# Fitting a helical minibinder to a MerR family regulator

How does a small protein hold on to the side of a helix? This site on a MerR family transcriptional regulator from Actinomycetes posed that problem: a short loop led into a long helix, where greasy side chains lay among charged and polar ones. A partner had to cover the former without stranding the latter away from water.

The target: MAQPDDMFGDENYPAYTMGRAAEIVGTSQDFLRRLDELKLITPQRSAGGHRRYSRYQLRLAARAREMVDQGTAVEAACRIIILEDQLEEALRINAERKQAS

The starting binder, 87 residues long: MSKKEKELARRRREAFMIIMIIKKRYQLLEEVLEEQGPNSPLYIITKRLIEKGFNILKDYPDVKDFIKEEYDKELKPLKEKIEKKLQ

This is the structural model for those sequences.
Amino acid sequence: MAQPDDMFGDENYPAYTMGRAAEIVGTSQDFLRRLDELKLITPQRSAGGHRRYSRYQLRLAARAREMVDQGTAVEAACRIIILEDQLEEALRINAERKQAS
Amino acid sequence: MSKKEKELARRRREAFMIIMIIKKRYQLLEEVLEEQGPNSPLYIITKRLIEKGFNILKDYPDVKDFIKEEYDKELKPLKEKIEKKLQ
Repeated sequence: MAQPDDMFGDENYPAYTMGRAAEIVGTSQDFLRRLDELKLITPQRSAGGHRRYSRYQLRLAARAREMVDQGTAVEAACRIIILEDQLEEALRINAERKQAS
Repeated sequence: MSKKEKELARRRREAFMIIMIIKKRYQLLEEVLEEQGPNSPLYIITKRLIEKGFNILKDYPDVKDFIKEEYDKELKPLKEKIEKKLQ
């Protein structure tokens, strides 16, 4: 079932305000700003300049929150997640190329 | 355990997580080498991501002896196996 703030089920659609994102992830708005500073999450800006987060970005934030709660420094958590995400992206692109051929 | 010892333990755990990511990438790299060859896009991308992982480990000089031990045990054999296949 598509969520009310999703556009056509697109997990990259920037549906969530910073406040709502913090509530869903179970973290502070300052933590989300820290993830932006560390390049894990770069939210889009609305016409009014407000940060908007996608469901995909909330998933990354939740992963970072979990790692930090378990004792990983936030900087290390971000770098590890970025490494994991880069490989996942490469595998997805390769699978699409094989299907197209 | 002292504050310094706790911090070093955390840093070892972080480096170990990065080392295990690199290990999985070497395992993939070997499979891709066998199936697609060294000029395939996935081989090239995976090799680049391995290099990025080692670059991150440079931020852990305080635990470099631990990293060396884990590299020799977990990564060096995989790297050498791939290099031998490329000869």

All structures here were computed, and each outcome reflects a model's rating of the interface, not a measurement.

## Along the target's helix

The first design changed binder glutamine 36 to threonine and tyrosine 60 to glutamate. The glutamine had grazed the target's Asn94 and Lys98, the tyrosine its Ala76 and Arg79. The modelled interface deteriorated. No reliable pose emerged, and neither edit could be blamed alone.

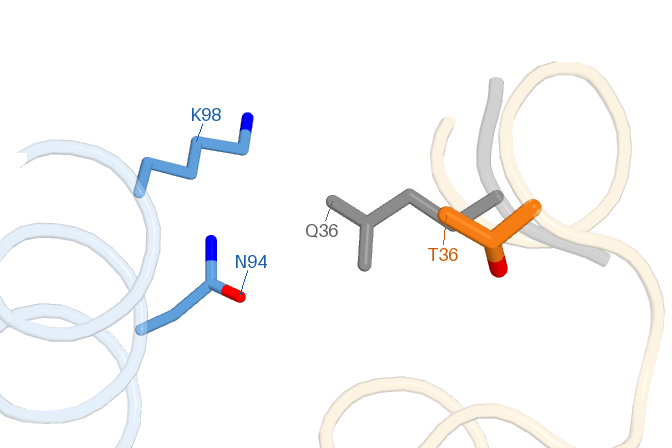
Glutamine 36 to threonine, laid onto the earlier pose near target Asn94 and Lys98, with the old side chain gray, the new one orange and target residues blue. Dashes in these pictures mark polar contacts in a single prediction; the text goes by what most predictions agree on, which may be fewer bonds.

Next came leucine 42 to glutamate, where the binder's second helix rested on target Leu91. This was predicted to destabilize the complex. The model could not settle the binder, plausibly because a charge had replaced a hydrophobic contact.

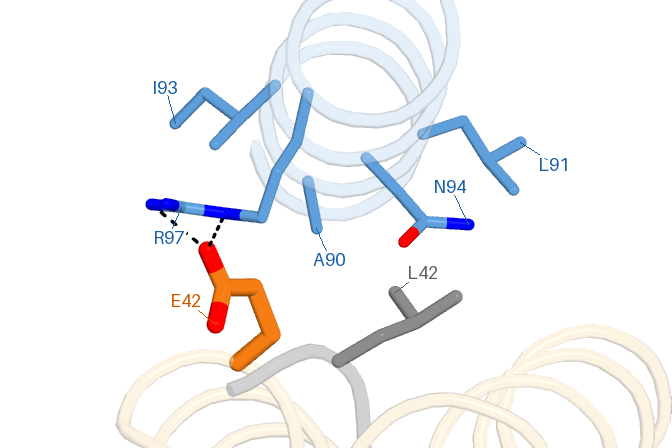
Leucine 42 to glutamate, near target Ala90, Leu91 and Asn94.

Binder isoleucine 18 to alanine came with glutamine 36 to aspartate. The isoleucine had lain against target Ile80, while the glutamine skimmed Asn94 and Lys98. The design was expected to be a much weaker binder, and its placement was uncertain. Uncovering Ile80 may have mattered, but the edits were not separated.

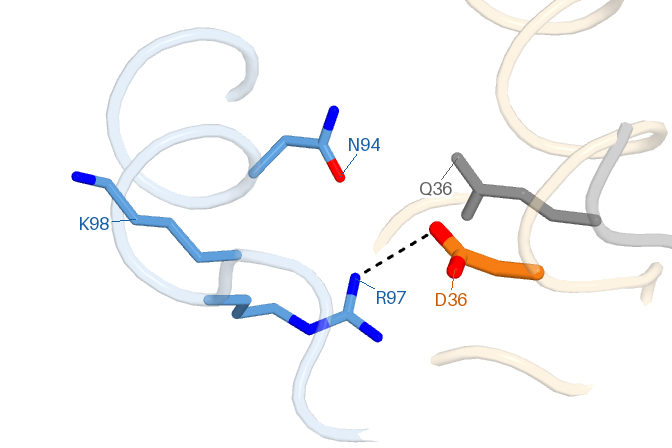
Glutamine 36 to aspartate, near target Asn94, Arg97 and Lys98.

Then came threonine 46 to isoleucine, at a binder position without steady target contact. The modelled interface improved, and this design became the running best. The isoleucine only brushed target Leu87, but it may have extended the binder's hydrophobic face or supported its helix better than threonine.

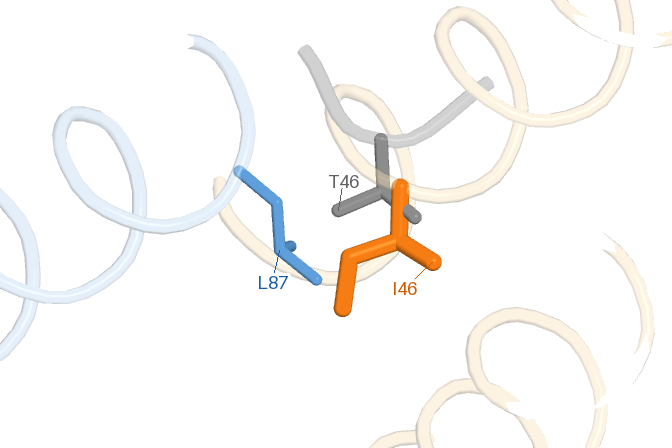
Threonine 46 to isoleucine, beside target Leu87.

## From the loop to the helix's far end

The following design combined glutamate 14 to isoleucine with methionine 17 to aspartate on the binder's first helix. The glutamate had lain against target Thr72 and Ala76 and hydrogen-bonded to the backbone of Ala73; the methionine had covered Ile80. The modelled interface deteriorated sharply, leaving no trustworthy pose. Losing the hydrogen bond or putting a charge beside Ile80 could each have contributed.

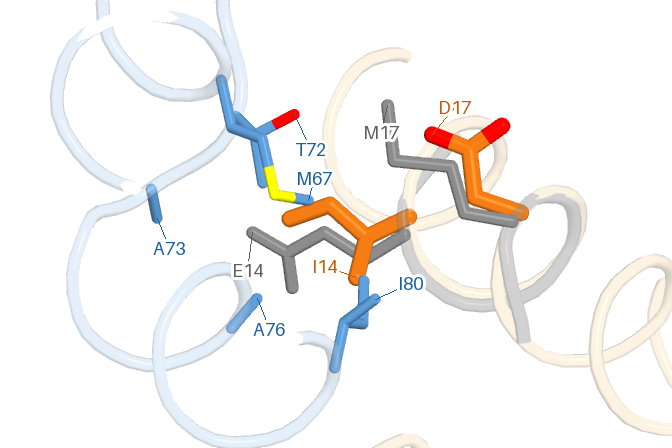
Glutamate 14 to isoleucine and methionine 17 to aspartate, near target Thr72, Ala73, Ala76 and Ile80.

Binder leucine 42 to glutamate was tried again, now with the leucine touching target Leu91 and Asn94. It was predicted to destabilize the complex greatly. The docking was again uncertain, consistent with a cost for burying a carboxylate.

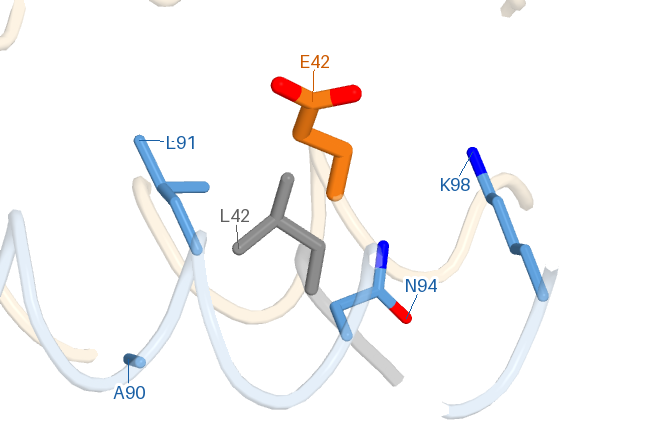
Leucine 42 to glutamate, near target Leu91, Asn94 and Lys98.

Another design paired binder leucine 28 to glycine with glutamine 36 to asparagine. The leucine had covered target Leu87 and Leu91; the glutamine had lightly touched Asn94, Arg97 and Lys98. A far weaker binder was expected, and no clear arrangement appeared. Glycine removes packing and loosens helices, making it a suspect, though it was never tested alone.

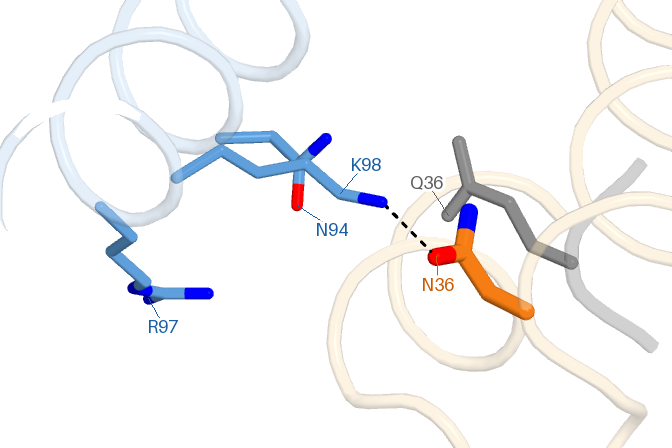
Glutamine 36 to asparagine, near target Asn94, Arg97 and Lys98.

The edit of binder lysine 52 to arginine involved a residue that just reached target Leu83 and Gln86. The modelled interface deteriorated. Arginine kept the same charge and faint contacts, so these offered no explanation.

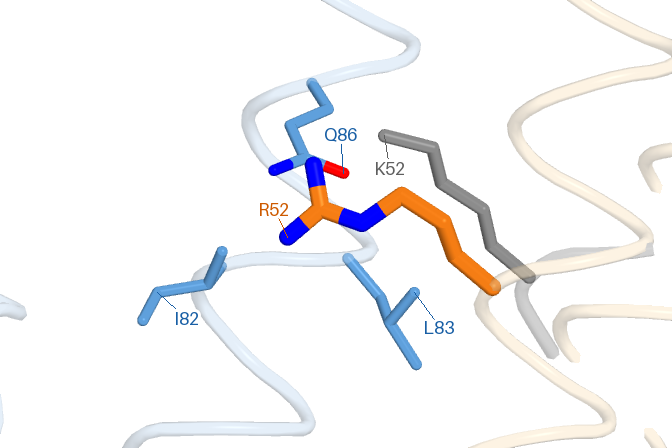
Lysine 52 to arginine, beside target Leu83 and Gln86.

## The loop and the helix beside it

Binder glutamate 14 to alanine addressed the contact with target Thr72, Ala76 and the Ala73 backbone. This single edit was predicted to destabilize the complex severely. The model found no convincing pose, suggesting that the glutamate's reach and hydrogen bond helped anchor the binder at the loop.

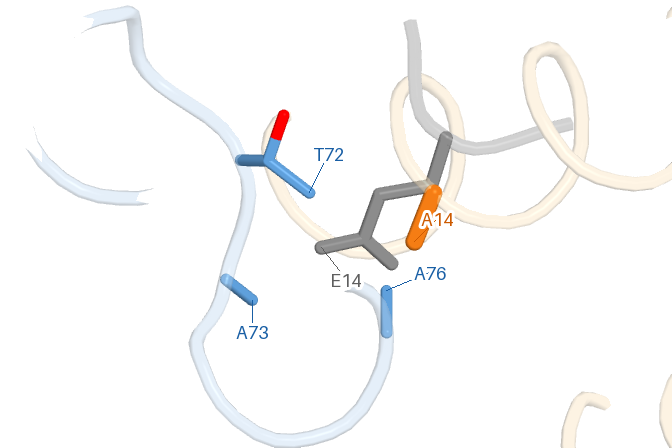
Glutamate 14 to alanine, near target Thr72, Ala73 and Ala76.

Next door, the edit was arginine 13 to tyrosine, at a binder residue that grazed target Gly71. The design was expected to be a much weaker binder. Its position became uncertain, a larger effect than that slight contact could explain.

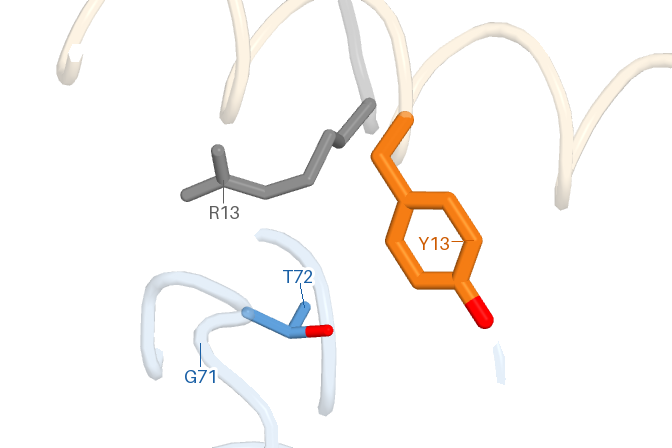
Arginine 13 to tyrosine, near target Gly71 and Thr72.

With isoleucine 21 to asparagine, attention moved to a binder residue nestled against target Ile80, Leu83 and Glu84. The modelled interface deteriorated greatly. No dependable pose remained, probably because a polar amide suited this largely hydrophobic pocket poorly.

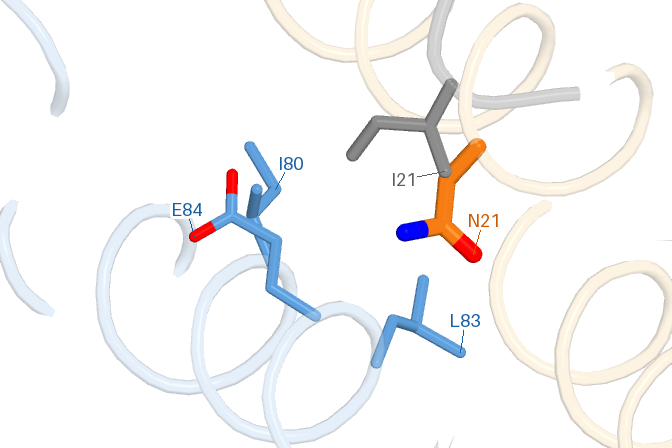
Isoleucine 21 to asparagine, near target Ile80, Leu83 and Glu84.

Binder glutamate 14 to phenylalanine was then combined with isoleucine 46 to threonine. The glutamate had engaged target Thr72, Ala73 and Ala76, and the isoleucine had brushed Leu87. Together they were predicted to destabilize the complex strongly, and the binder could not be placed reliably. Both may have contributed, since one removed the backbone hydrogen bond and the other undid an earlier gain.

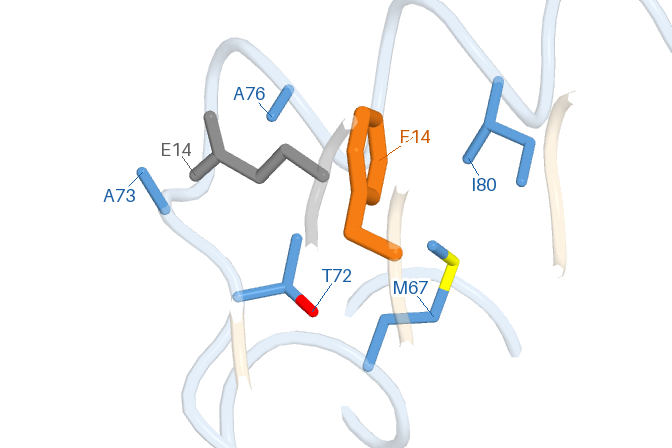
Glutamate 14 to phenylalanine, near target Thr72, Ala73 and Ala76.

Binder arginine 13 to asparagine and glutamate 14 to methionine followed, where the old residues met target Gly71 and, in the glutamate's case, Thr72, Ala73 and Ala76. A far weaker binder was expected. The pose was unresolved; methionine offered length without a carboxylate, though its effect could not be separated from its neighbour's.

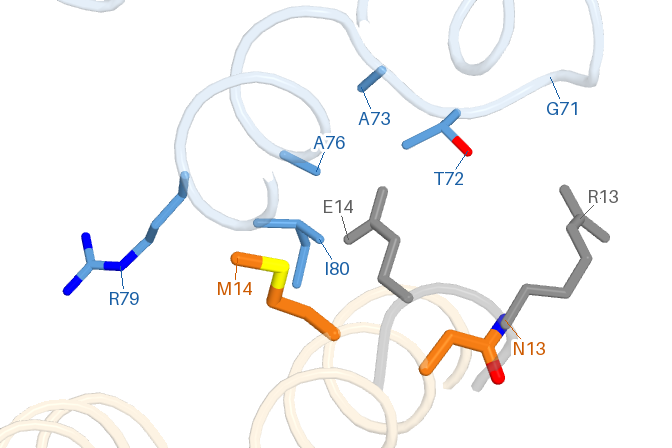
Arginine 13 to asparagine and glutamate 14 to methionine, near target Gly71, Thr72, Ala73 and Ala76.

## The binder's second helix

Binder isoleucine 56 to tryptophan replaced a residue resting on target Leu83. The modelled interface was essentially unchanged, and the running best stayed. Tryptophan spread across target Ala76, Arg79, Ile80 and Leu83, while binder Ile45 met target Ala90 and binder Lys52 hydrogen-bonded to target Gln86. However, binder Ile18 left target Ile80 and binder Arg25 left target Leu83, so gains and losses may have cancelled.

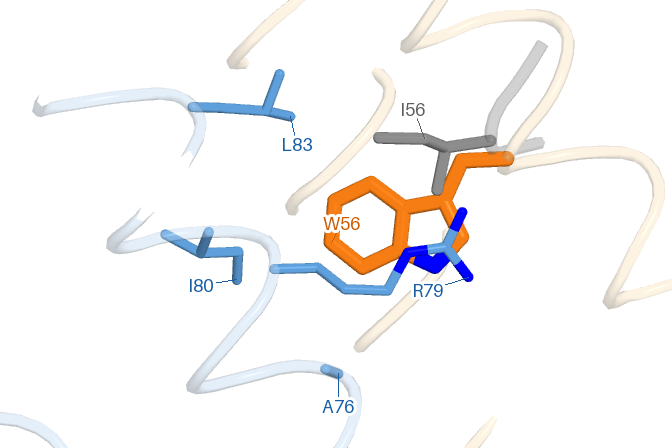
Isoleucine 56 to tryptophan, against target Ala76, Arg79, Ile80 and Leu83.

Binder leucine 42 to proline revisited the contact with target Leu91 and Asn94. The edit was predicted to destabilize the complex, and no secure pose was found. Like glutamate, proline probably failed to replace leucine's packing, and it may also have strained the helix.

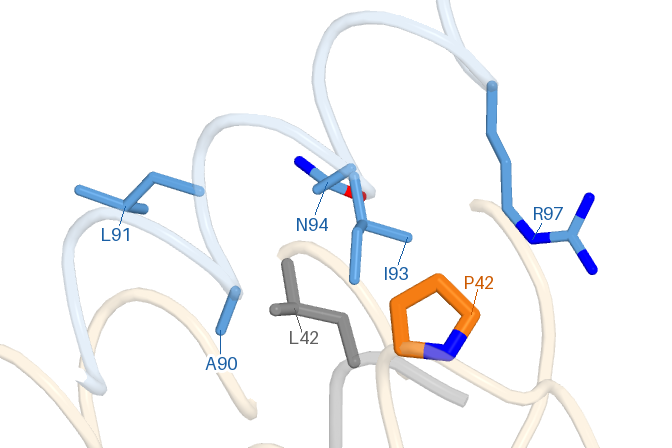
Leucine 42 to proline, near target Leu91 and Asn94.

Then binder leucine 49 to isoleucine accompanied lysine 52 to serine. The leucine had lain on target Gln86 and Leu87, and the lysine had skimmed Leu83 and Gln86. This design was expected to be a stronger binder and became the running best. Isoleucine added target Leu83 to the leucine's contacts, while serine kept the lysine's light ones. Binder Ile45 gained target Ala90, and binder Arg25 lost its packing and backbone hydrogen bond with target Leu83. Less bulk may have let the helices settle differently, but neither edit earned the credit alone.

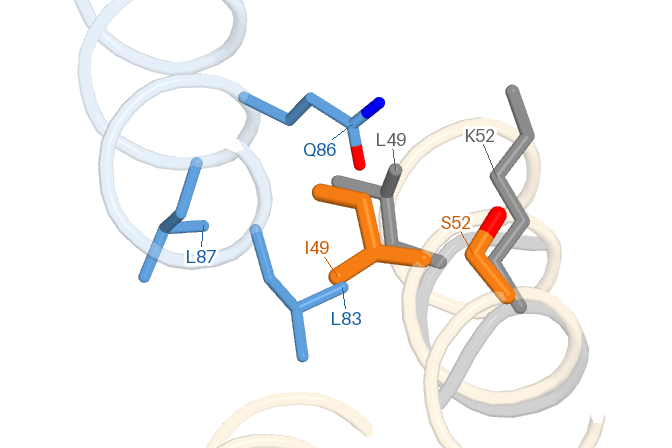
Leucine 49 to isoleucine and lysine 52 to serine, beside target Leu83, Gln86 and Leu87.

## The binder's first helix

Binder isoleucine 21 to phenylalanine altered a residue now touching target Leu83 and Glu84. The modelled interface deteriorated steeply. The ring kept both contacts, so they did not explain the drop. Taken with the asparagine result, this suggested that shape mattered here as well as hydrophobicity.

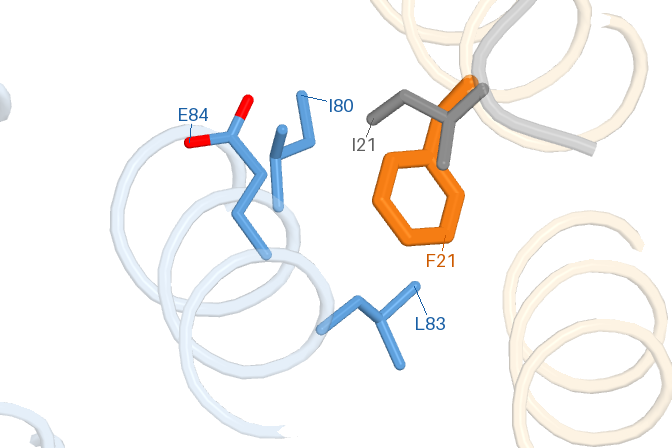
Isoleucine 21 to phenylalanine, near target Ile80, Leu83 and Glu84.

Binder arginine 25 to leucine concerned a side chain lying on target Leu87. The edit was predicted to stabilize the complex and gave a new running best. Leucine kept that contact, and binder Ile21 and Lys24 joined it. Binder Leu28 shifted from target Leu87 to Ala90, while binder Leu42 lost target Leu91 and binder Ile45 lost target Ala90. With the arginine's backbone hydrogen bond already gone, an uncharged side chain probably made a better cover for the target's leucine.

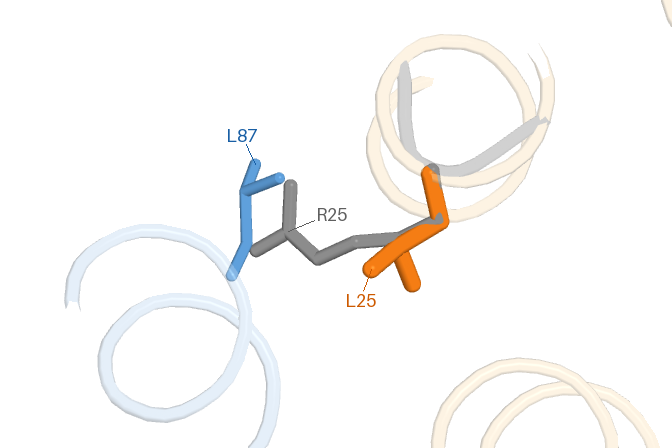
Arginine 25 to leucine beside target Leu87, with the old binder laid onto the new pose.

Binder glutamine 36 to tyrosine replaced a residue that by now hydrogen-bonded to target Asn94 and Arg97 and leaned on the latter. The design was expected to be neither a stronger nor a weaker binder, and was not kept. Tyrosine still lay against Arg97, but the hydrogen bonds vanished, as did the salt bridge from binder Glu35 to target Lys98. Perhaps the ring compensated, or these peripheral bonds counted for little.

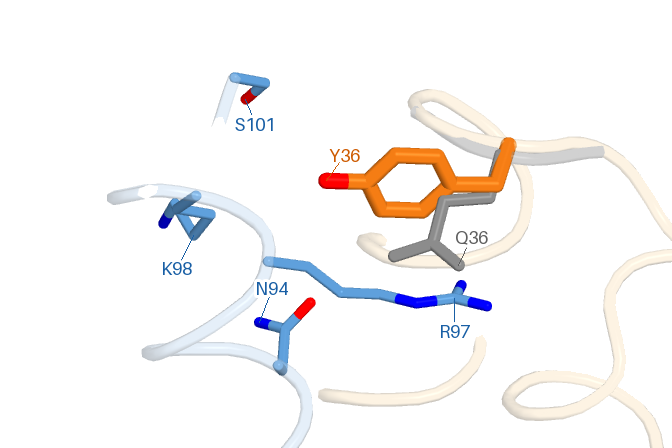
Glutamine 36 to tyrosine, near target Asn94, Arg97 and Lys98.

## What the target wanted

The best design overall carried arginine 25 to leucine, threonine 46 to isoleucine, leucine 49 to isoleucine and lysine 52 to serine. It was expected to be a much stronger binder than the start, and its interface was modelled with confidence.

Its sequence: MSKKEKELARRRREAFMIIMIIKKLYQLLEEVLEEQGPNSPLYIIIKRIIESGFNILKDYPDVKDFIKEEYDKELKPLKEKIEKKLQ

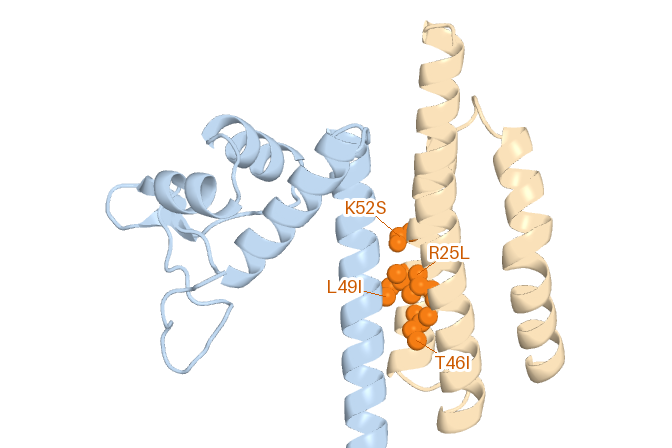
The whole final complex, with the target pale blue, the binder pale orange and side chains that differ from the start as orange spheres.

The predictions favored a hydrophobic middle with polar ends. Binder Met17 and Ile18 covered target Ile80, binder Ile21 and Leu25 met target Leu87, and binder Leu28 and Leu42 lay around target Ala90 and Asn94. Single edits supported isoleucine at binder positions 21 and 46 and leucine at 25 and 42; Ile49 and Ser52 were favored only as a pair.

At the loop, the predictions favored keeping binder Arg13 and Glu14, the latter bonded to the target's Ala73 backbone. Salt bridges joined binder Asp59 to target Arg79 and binder Glu31 and Glu35 to target Lys98, though these binder residues were never edited. Binder positions 36 and 56 accepted aromatic rings without predicted gain. The changes to avoid, by these predictions, were a charge or proline at 42, an amide or aromatic ring at 21, arginine at 52, tyrosine at 13, and loss of the glutamate at 14.